Mutations in a nanobody directed at Ursidibacter maritimus RecA

A binder at this largely helical site on the recombinase RecA from Ursidibacter maritimus faced a mixed chemical problem. Aromatic and aliphatic side chains, which favor burial, lay beside glutamates and glutamines, which need water or polar partners.

Target sequence: MKKFLTVFALTAGFSANVMAADFPKVCEEYFELAAEWLEKSGQQGEVQKAALDVIKQQFAEVPKDAQEEACKQALVEIKKALGK

Starting nanobody: EVQLVESGGGLVQAGGSLRLSCAASGFTSDKYSMYWYRQAPGKEREWVAAISYSGSTYYADSVKGRFTISRDNSKNTVYLQMNSLKPEDTAVYYCNVLDLGGDPIIRFYWGQGTQVTVSS

Predicted complex (target, then binder):
Amino acid sequence: MKKFLTVFALTAGFSANVMAADFPKVCEEYFELAAEWLEKSGQQGEVQKAALDVIKQQFAEVPKDAQEEACKQALVEIKKALGK
Amino acid sequence: EVQLVESGGGLVQAGGSLRLSCAASGFTSDKYSMYWYRQAPGKEREWVAAISYSGSTYYADSVKGRFTISRDNSKNTVYLQMNSLKPEDTAVYYCNVLDLGGDPIIRFYWGQGTQVTVSS
Repeated sequence: MKKFLTVFALTAGFSANVMAADFPKVCEEYFELAAEWLEKSGQQGEVQKAALDVIKQQFAEVPKDAQEEACKQALVEIKKALGK
Repeated sequence: EVQLVESGGGLVQAGGSLRLSCAASGFTSDKYSMYWYRQAPGKEREWVAAISYSGSTYYADSVKGRFTISRDNSKNTVYLQMNSLKPEDTAVYYCNVLDLGGDPIIRFYWGQGTQVTVSS
């Protein structure tokens, strides 16, 4: 059951923009771990992809230095949650 | 629950100043960054300024030197001081918060926006 579909109908157009974005390395690492976390919490497929696309779209609008700082902190928190 | 309330918008003549506020509540930690965005009628939303939880500030080129973002952690409030306003700055201004603490999946929260109108 895909619980979050209504928010994500708009993300299909944003996916192309996100694929073109060049994120800092620490952000790419966060996105990988976020996908793992979502999978472990029972979110998969379209819902997982849509959640990550929203996060990436928001980041793509800000300068890379701001992205990098935010992703460094997010990475610390998700590693703790995953036991890494 | 996180809630954001923007205020301080209004009508001002070109060359004037306004200070926007974004009051935030419902956070479980102080690890959040705040952003200002704006959207003019018929245009796409654009990022304006950011302040990280560590206090680093960032500005879009179109507002550098005119706008200043700041935060008062004792009030959980972020300000956008807008000086030397131009008609091109006319837009609805939105406060956006990135919560970096507590939840492994980072989340963005949006306010309802405040109208800024700069007349020539």

All structures and effects came from computation, and none was measured experimentally. Residues are numbered sequentially along each chain, without an antibody numbering scheme. Every mutation was in the binder and was made on the running best, initially the starting nanobody.

Trial 1. Y35S/S56T/Y58V/L100I replaced residues touching target V62 (Y35), E69 (S56, marginally), D65, A66 and E69 (Y58), and Q73 and A74 (L100). The variant scored far below the running best. No reliable binding mode emerged, possibly because small side chains could not cover the surface vacated by the tyrosines.

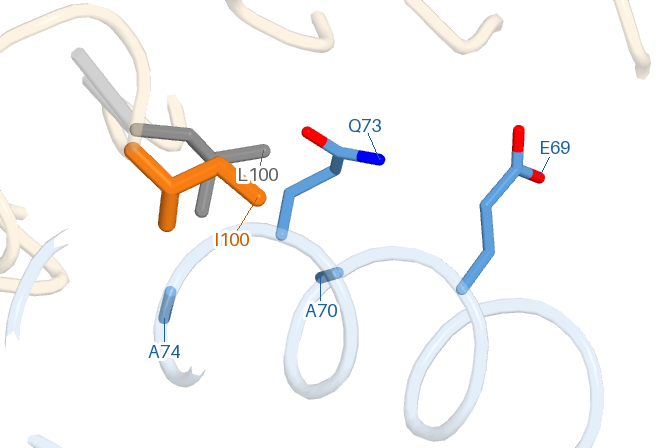
L100I overlaid on the earlier pose near target Q73 and A74, with the old side chain gray, the new one orange and target residues blue. Only one of the repeated predictions is pictured each time, with dashes for its possible hydrogen bonds; the discussion ignores those that don't recur across predictions.

Trial 2. In Y53V/P104T/I105V, the original tyrosine hydrogen-bonded to target Q73, the proline contacted target Y30, W37, I78 and A81, and the isoleucine lay against target A34, W37 and L38. The predicted effect was neutral. The binder shifted and the new side chains only grazed the target, but new hydrogen bonds elsewhere may have compensated.

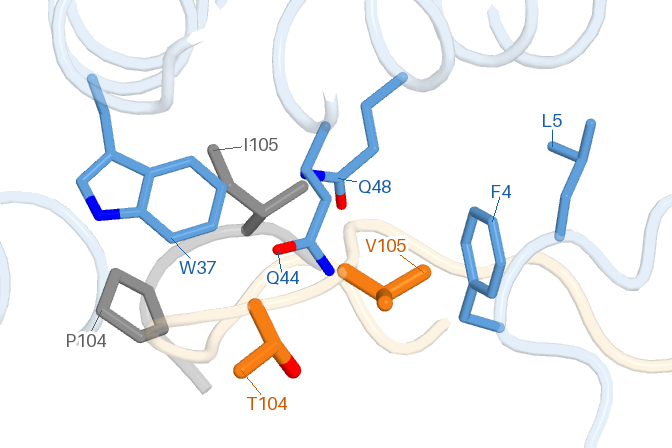
I105V and P104T near target W37, Q44 and Q48, with the old binder overlaid on the new pose.

Trial 3. S29G/I106Y/F108S altered noncontacting S29, along with I106, which touched target Y30, I55, F59 and A74, and F108, which touched target Q58 and F59. It scored about level with the running best. In a shifted pose, binder Y106 reached target Q48, A51, L52 and I55, and S108 hydrogen-bonded to target Q58, apparently balancing lost contacts with target E61.

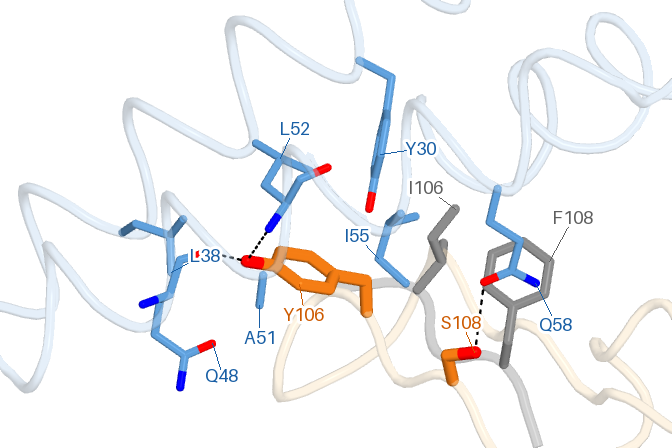
I106Y and F108S with target Q48, L52, I55 and Q58.

Trial 4. Y53S/I106Y/F108S combined the same CDR3 mutations with replacement of the tyrosine on target Q73. Affinity was expected to stay about the same. The pose shifted again, while binder S53 retained the hydrogen bond to target Q73, suggesting that this ring was dispensable here.

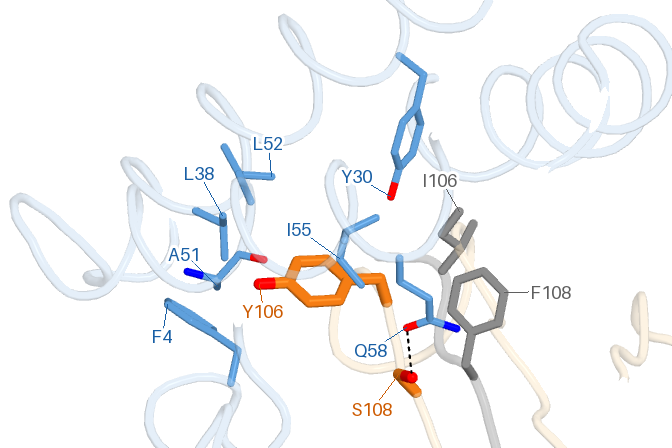
I106Y and F108S with target A51, L52, I55 and Q58.

Trial 5. K31R/Y53R/N96D/I106L changed the salt-bridge partner of target E77, the tyrosine on target Q73, an asparagine grazing target Q58 and the isoleucine beside target F59. The predicted effect was strongly negative. The complex could not be modelled with confidence, leaving the cause unresolved.

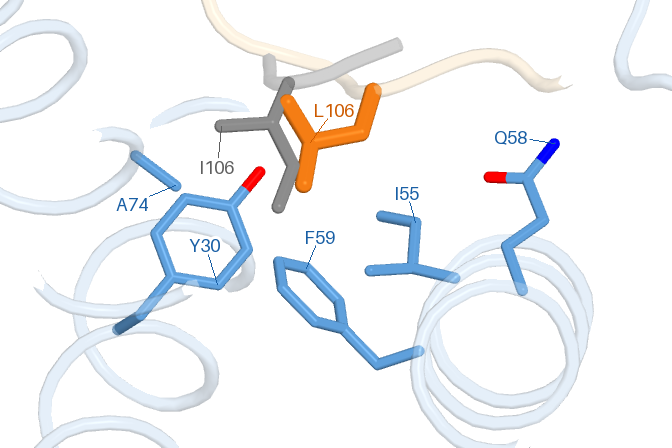
I106L with target Y30, I55, F59 and A74.

Trial 6. Y35M/S54K/P104M/I105V replaced the tyrosine on target V62, a serine hydrogen-bonded to target E69, and the CDR3 pair against target W37. These mutations were expected to reduce affinity greatly, and no dependable pose was found. Lysine complemented the glutamate's charge but may have been too long for the serine's place.

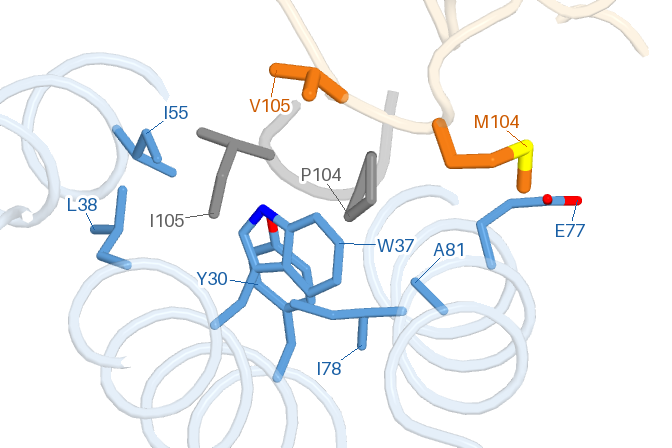
P104M and I105V overlaid on the earlier pose near target W37, L38 and I78.

Trial 7. Y35H/S54Q/Y58K targeted Y35, which rested on target V62, and S54 and Y58, both hydrogen-bonded to target E69. The variant scored far lower, without a credible pose. Polar replacements apparently did not reproduce the original fit, although no single mutation could be blamed.

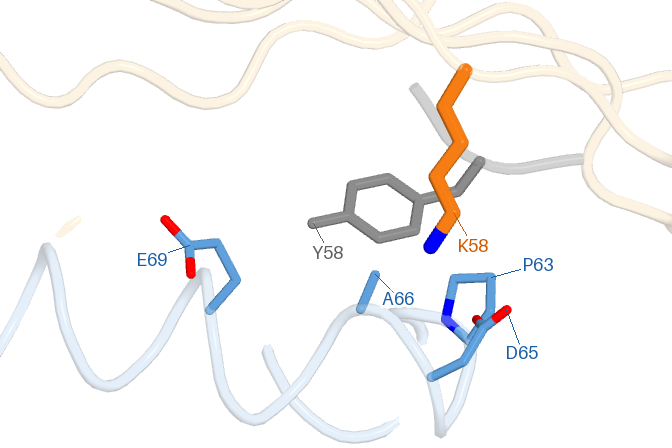
Y58K with target D65, A66 and E69.

Trial 8. G102P/P104G/I105M/I106Y remodelled CDR3, where G102 grazed target E77, P104 and I105 flanked target W37, and I106 contacted target Y30, I55, F59 and A74. The predicted effect was strongly positive, and this became the running best. Binder G104 kept the backbone hydrogen bond to target Y30, M105 covered target A34, W37 and L38, and D103 now touched target W37. Binder Y106 lay against target F59, A70 and A74 and hydrogen-bonded to the A70 backbone. Relocating the rigid proline may have seated the loop better, since I106Y had accompanied no gain in trials 3 and 4.

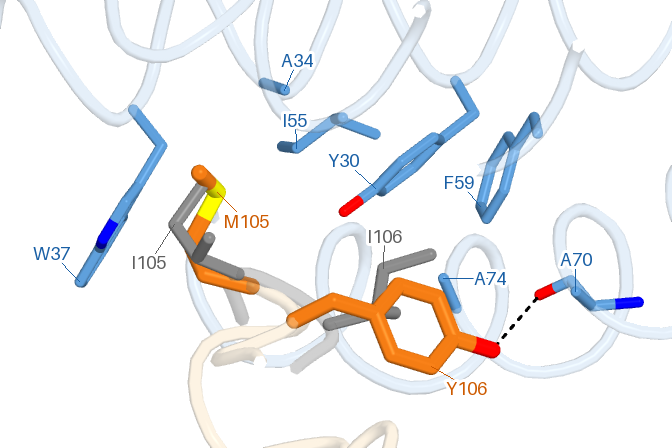
I105M and I106Y with target A34, W37, F59 and A70.

Trial 9. S29G/Y32R/T57I/F108S changed three positions without steady contacts, plus F108, then against target V54, I55 and Q58. The variant scored above the running best and replaced it. Binder S108 hydrogen-bonded to target Q58, and Y106 gained packing with target I55. Removing the phenyl ring perhaps let the loop settle, though the other mutations could have contributed.

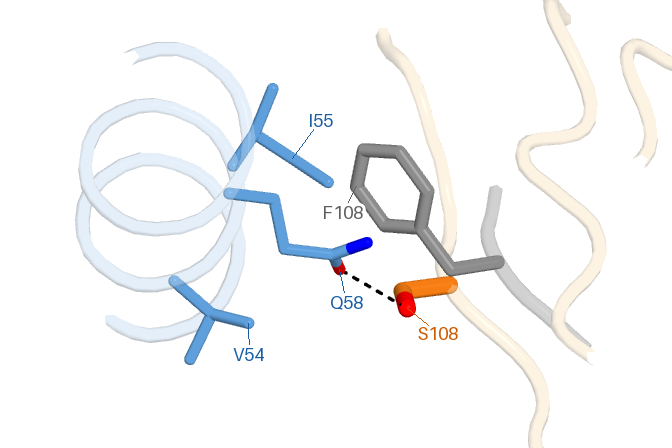
F108S with target V54, I55 and Q58.

Trial 10. G29S/M105I/Y106L/R107S involved noncontacting G29 and R107, M105 beside target W37, and Y106, which spanned target Y30, I55, F59, A70 and A74. A large reduction in affinity was expected. Binder I105 kept the methionine's partners, but L106 reached only target Y30 and A74, and salt bridges to target E61 and E77 disappeared. Leucine probably underfilled the site.

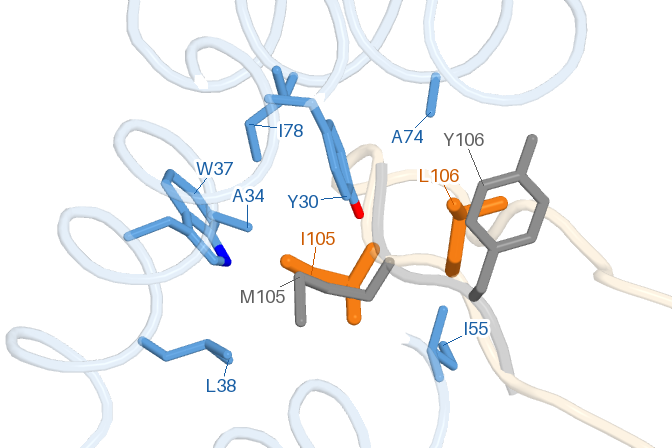
Y106L and M105I with target Y30, W37, I55 and A74.

Trial 11. S54R/G101N/D103K replaced a serine hydrogen-bonded to target E69 and Q73, a glycine grazing target E77, and the aspartate on target W37. The predicted effect was strongly negative. The binder moved, with R54 barely reaching target E69 and K103 making no steady contact. Added positive charge evidently did not substitute for close fit.

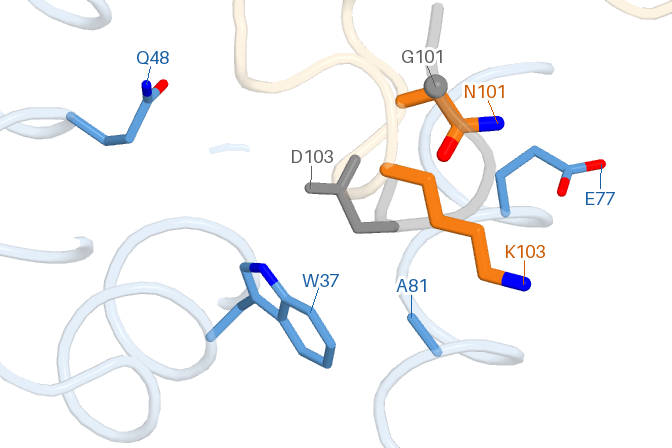
D103K and G101N with target W37, E77 and A81.

Trial 12. S54T/D103Y/G104D altered the same serine and aspartate, plus the glycine whose backbone bonded to target Y30. It scored far below the running best. In a displaced pose, binder T54 kept its bond to target E69 but not Q73, Y103 touched target A81, and D104 lost contact. The loop may have depended on glycine's conformational freedom.

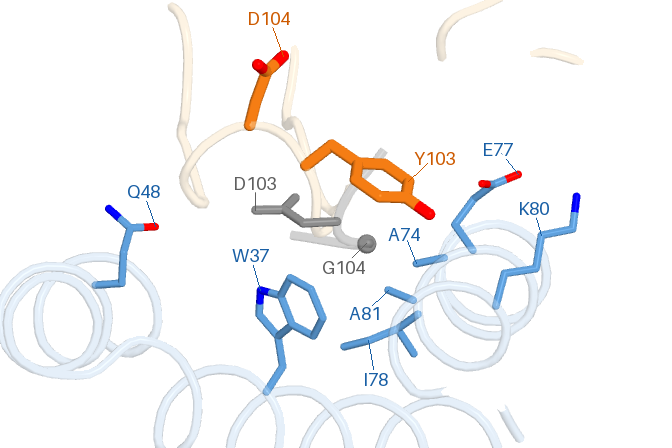
D103Y and G104D with target W37, E77 and A81.

Trial 13. S33K/S56N/D103I/S108Y changed noncontacting S33 and the partners of target E69 (S56), W37 (D103) and Q58 (S108). The mutations were expected to reduce affinity sharply. No reliable complex was obtained, and crowding where the serines had been was one possible cause.

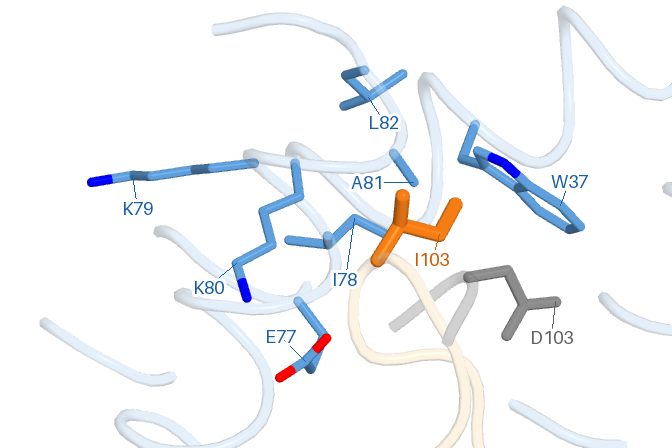
D103I overlaid on the earlier pose near target W37, I78 and A81.

Trial 14. K31N/Y58V/D103I/S108W replaced residues contacting target E77 (K31), D65, A66 and E69 (Y58), W37 (D103) and Q58 (S108). This variant scored far lower and had no trustworthy pose. Asparagine cannot form a salt bridge, nor valine a side-chain hydrogen bond, so lost polar pairing plausibly contributed.

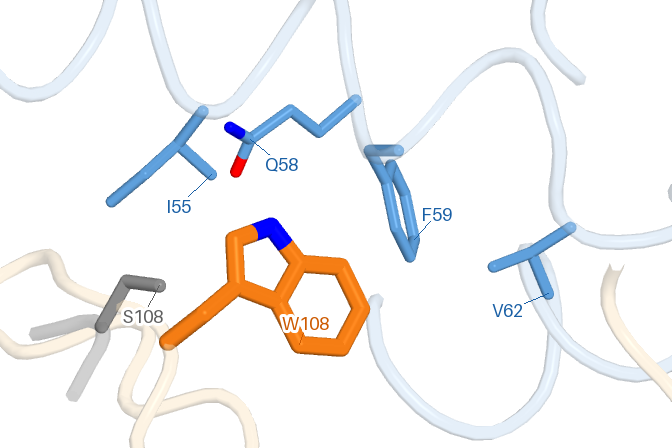
S108W with target I55, Q58 and F59.

Trial 15. T28E/M34T/Y106W changed two noncontacting CDR1 residues and the tyrosine lying among target Y30, I55, F59, A70 and A74. The set was expected to enhance affinity and became the running best. Binder W106 retained all those partners and the hydrogen bond to the target A70 backbone, while its own backbone bonded to target Y30. The larger indole probably filled this hydrophobic site better, although it was not tested alone.

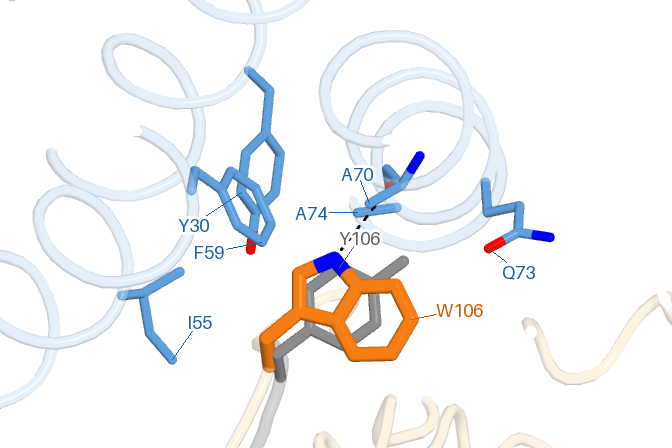
Y106W with target Y30, I55, F59, A70 and A74.

Trial 16. E28T/Y53F/M105I/W106L altered noncontacting E28, Y53 on target Q73, M105 on target A34, W37 and L38, and the tryptophan between target Y30 and A70. The predicted effect was negative. Binder F53 and I105 preserved their packing, whereas L106 lost target I55, F59 and A70, again suggesting insufficient bulk.

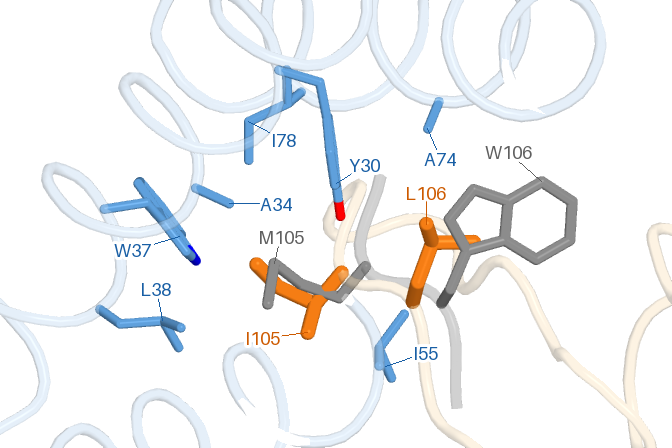
W106L and M105I with target Y30, W37, I55 and A74.

Trial 17. N96V/P102I/D103G/G104M replaced a proline grazing target E77 and residues hydrogen-bonded to target Q58 (N96), W37 (D103) and Y30 (G104). The variant scored far below the running best. The pose shifted, and among the new residues only M104 made steady contact, with target W37, I78 and A81. That packing apparently could not offset the lost hydrogen bonds.

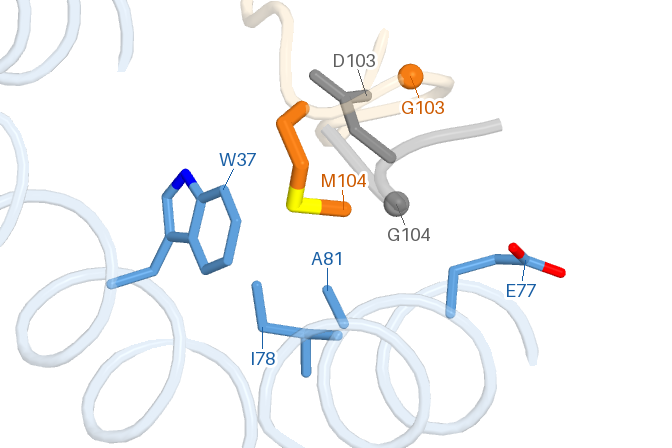
G104M and D103G near target W37, I78 and A81, with the old binder overlaid on the new pose.

Trial 18. S33D/S52F/P102I/G104T changed light contacts with target Q73 (S33) and E77 (P102), and hydrogen bonds to target E69 (S52) and Y30 (G104). Affinity was expected to fall steeply. The binder shifted, placing F52 against target A66, E69 and A70 and I102 against target W37 and I78, while D33 and T104 lacked contacts. Nonpolar packing seemed a poor exchange for the polar bonds.

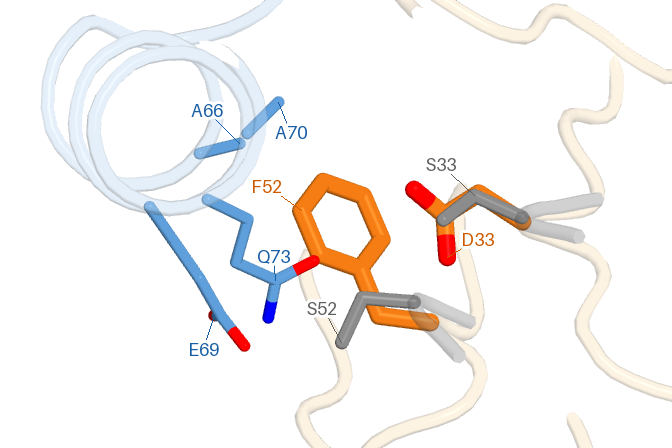
S52F and S33D with target A66, E69, A70 and Q73.

Trial 19. S54R/N96T/L100W/G104I replaced the partners of target E69 and Q73 (S54), Q58 (N96), Q73, A74 and E77 (L100), and Y30 (G104). The predicted effect was strongly negative. In an altered pose, binder W100 lay on target Y30 and A74, R54 only grazed target E69, and T96 and I104 lost contact. Binder W106 lost its bond to target A70, perhaps because the added bulk displaced the loop.

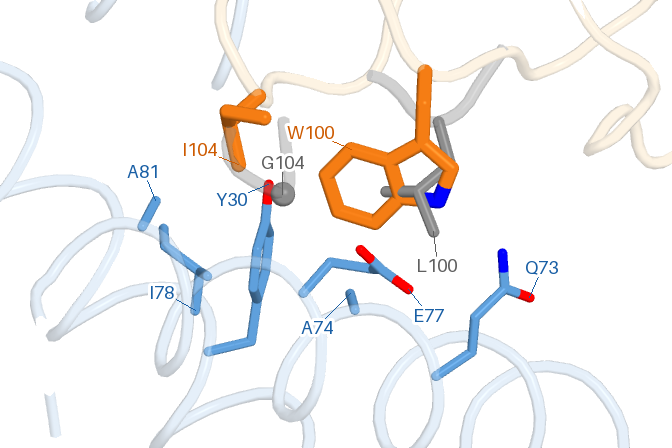
L100W and G104I with target Y30, Q73, A74 and E77.

The overall best design came from trial 15 and carried the mutations of trials 8, 9 and 15. It scored far above the starting nanobody, with a confidently predicted interface.

Final nanobody: EVQLVESGGGLVQAGGSLRLSCAASGFEGDKRSTYWYRQAPGKEREWVAAISYSGSIYYADSVKGRFTISRDNSKNTVYLQMNSLKPEDTAVYYCNVLDLGPDGMWRSYWGQGTQVTVSS

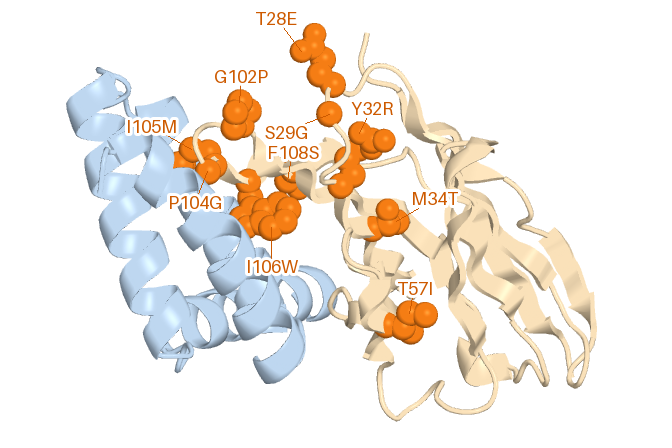
The final complex, with the target pale blue, the binder pale orange and side chains differing from the start as orange spheres.

The predictions favored a hydrophobic CDR3 center surrounded by closely fitted polar contacts, although grouped mutations made individual assignments tentative. Binder position 106 favored a large aromatic, preferably tryptophan, that covered target Y30, I55, F59 and A74 and donated a hydrogen bond to the target A70 backbone. Binder M105 supplied nonpolar packing on target A34, W37 and L38, and the preceding P102, D103 and G104 appeared to position the loop against target W37 and Y30. Leucines at binder positions 98 and 100 covered target F59 and A74.

At the rim, the predictions favored small hydroxyl side chains at binder positions 52, 54 and 56 for target E69, with N96 and S108 facing target Q58. They also favored keeping binder Y35 on target V62, binder Y58 on target D65, A66 and E69, and the salt bridges from binder K31 and R45 to target E77 and E61. The changes to avoid were leucine at 106, enlargement of S54, loss of tyrosine at 35 or 58, and replacement of D103 or G104 in the remodelled loop, all of which appeared only in lower-scoring variants.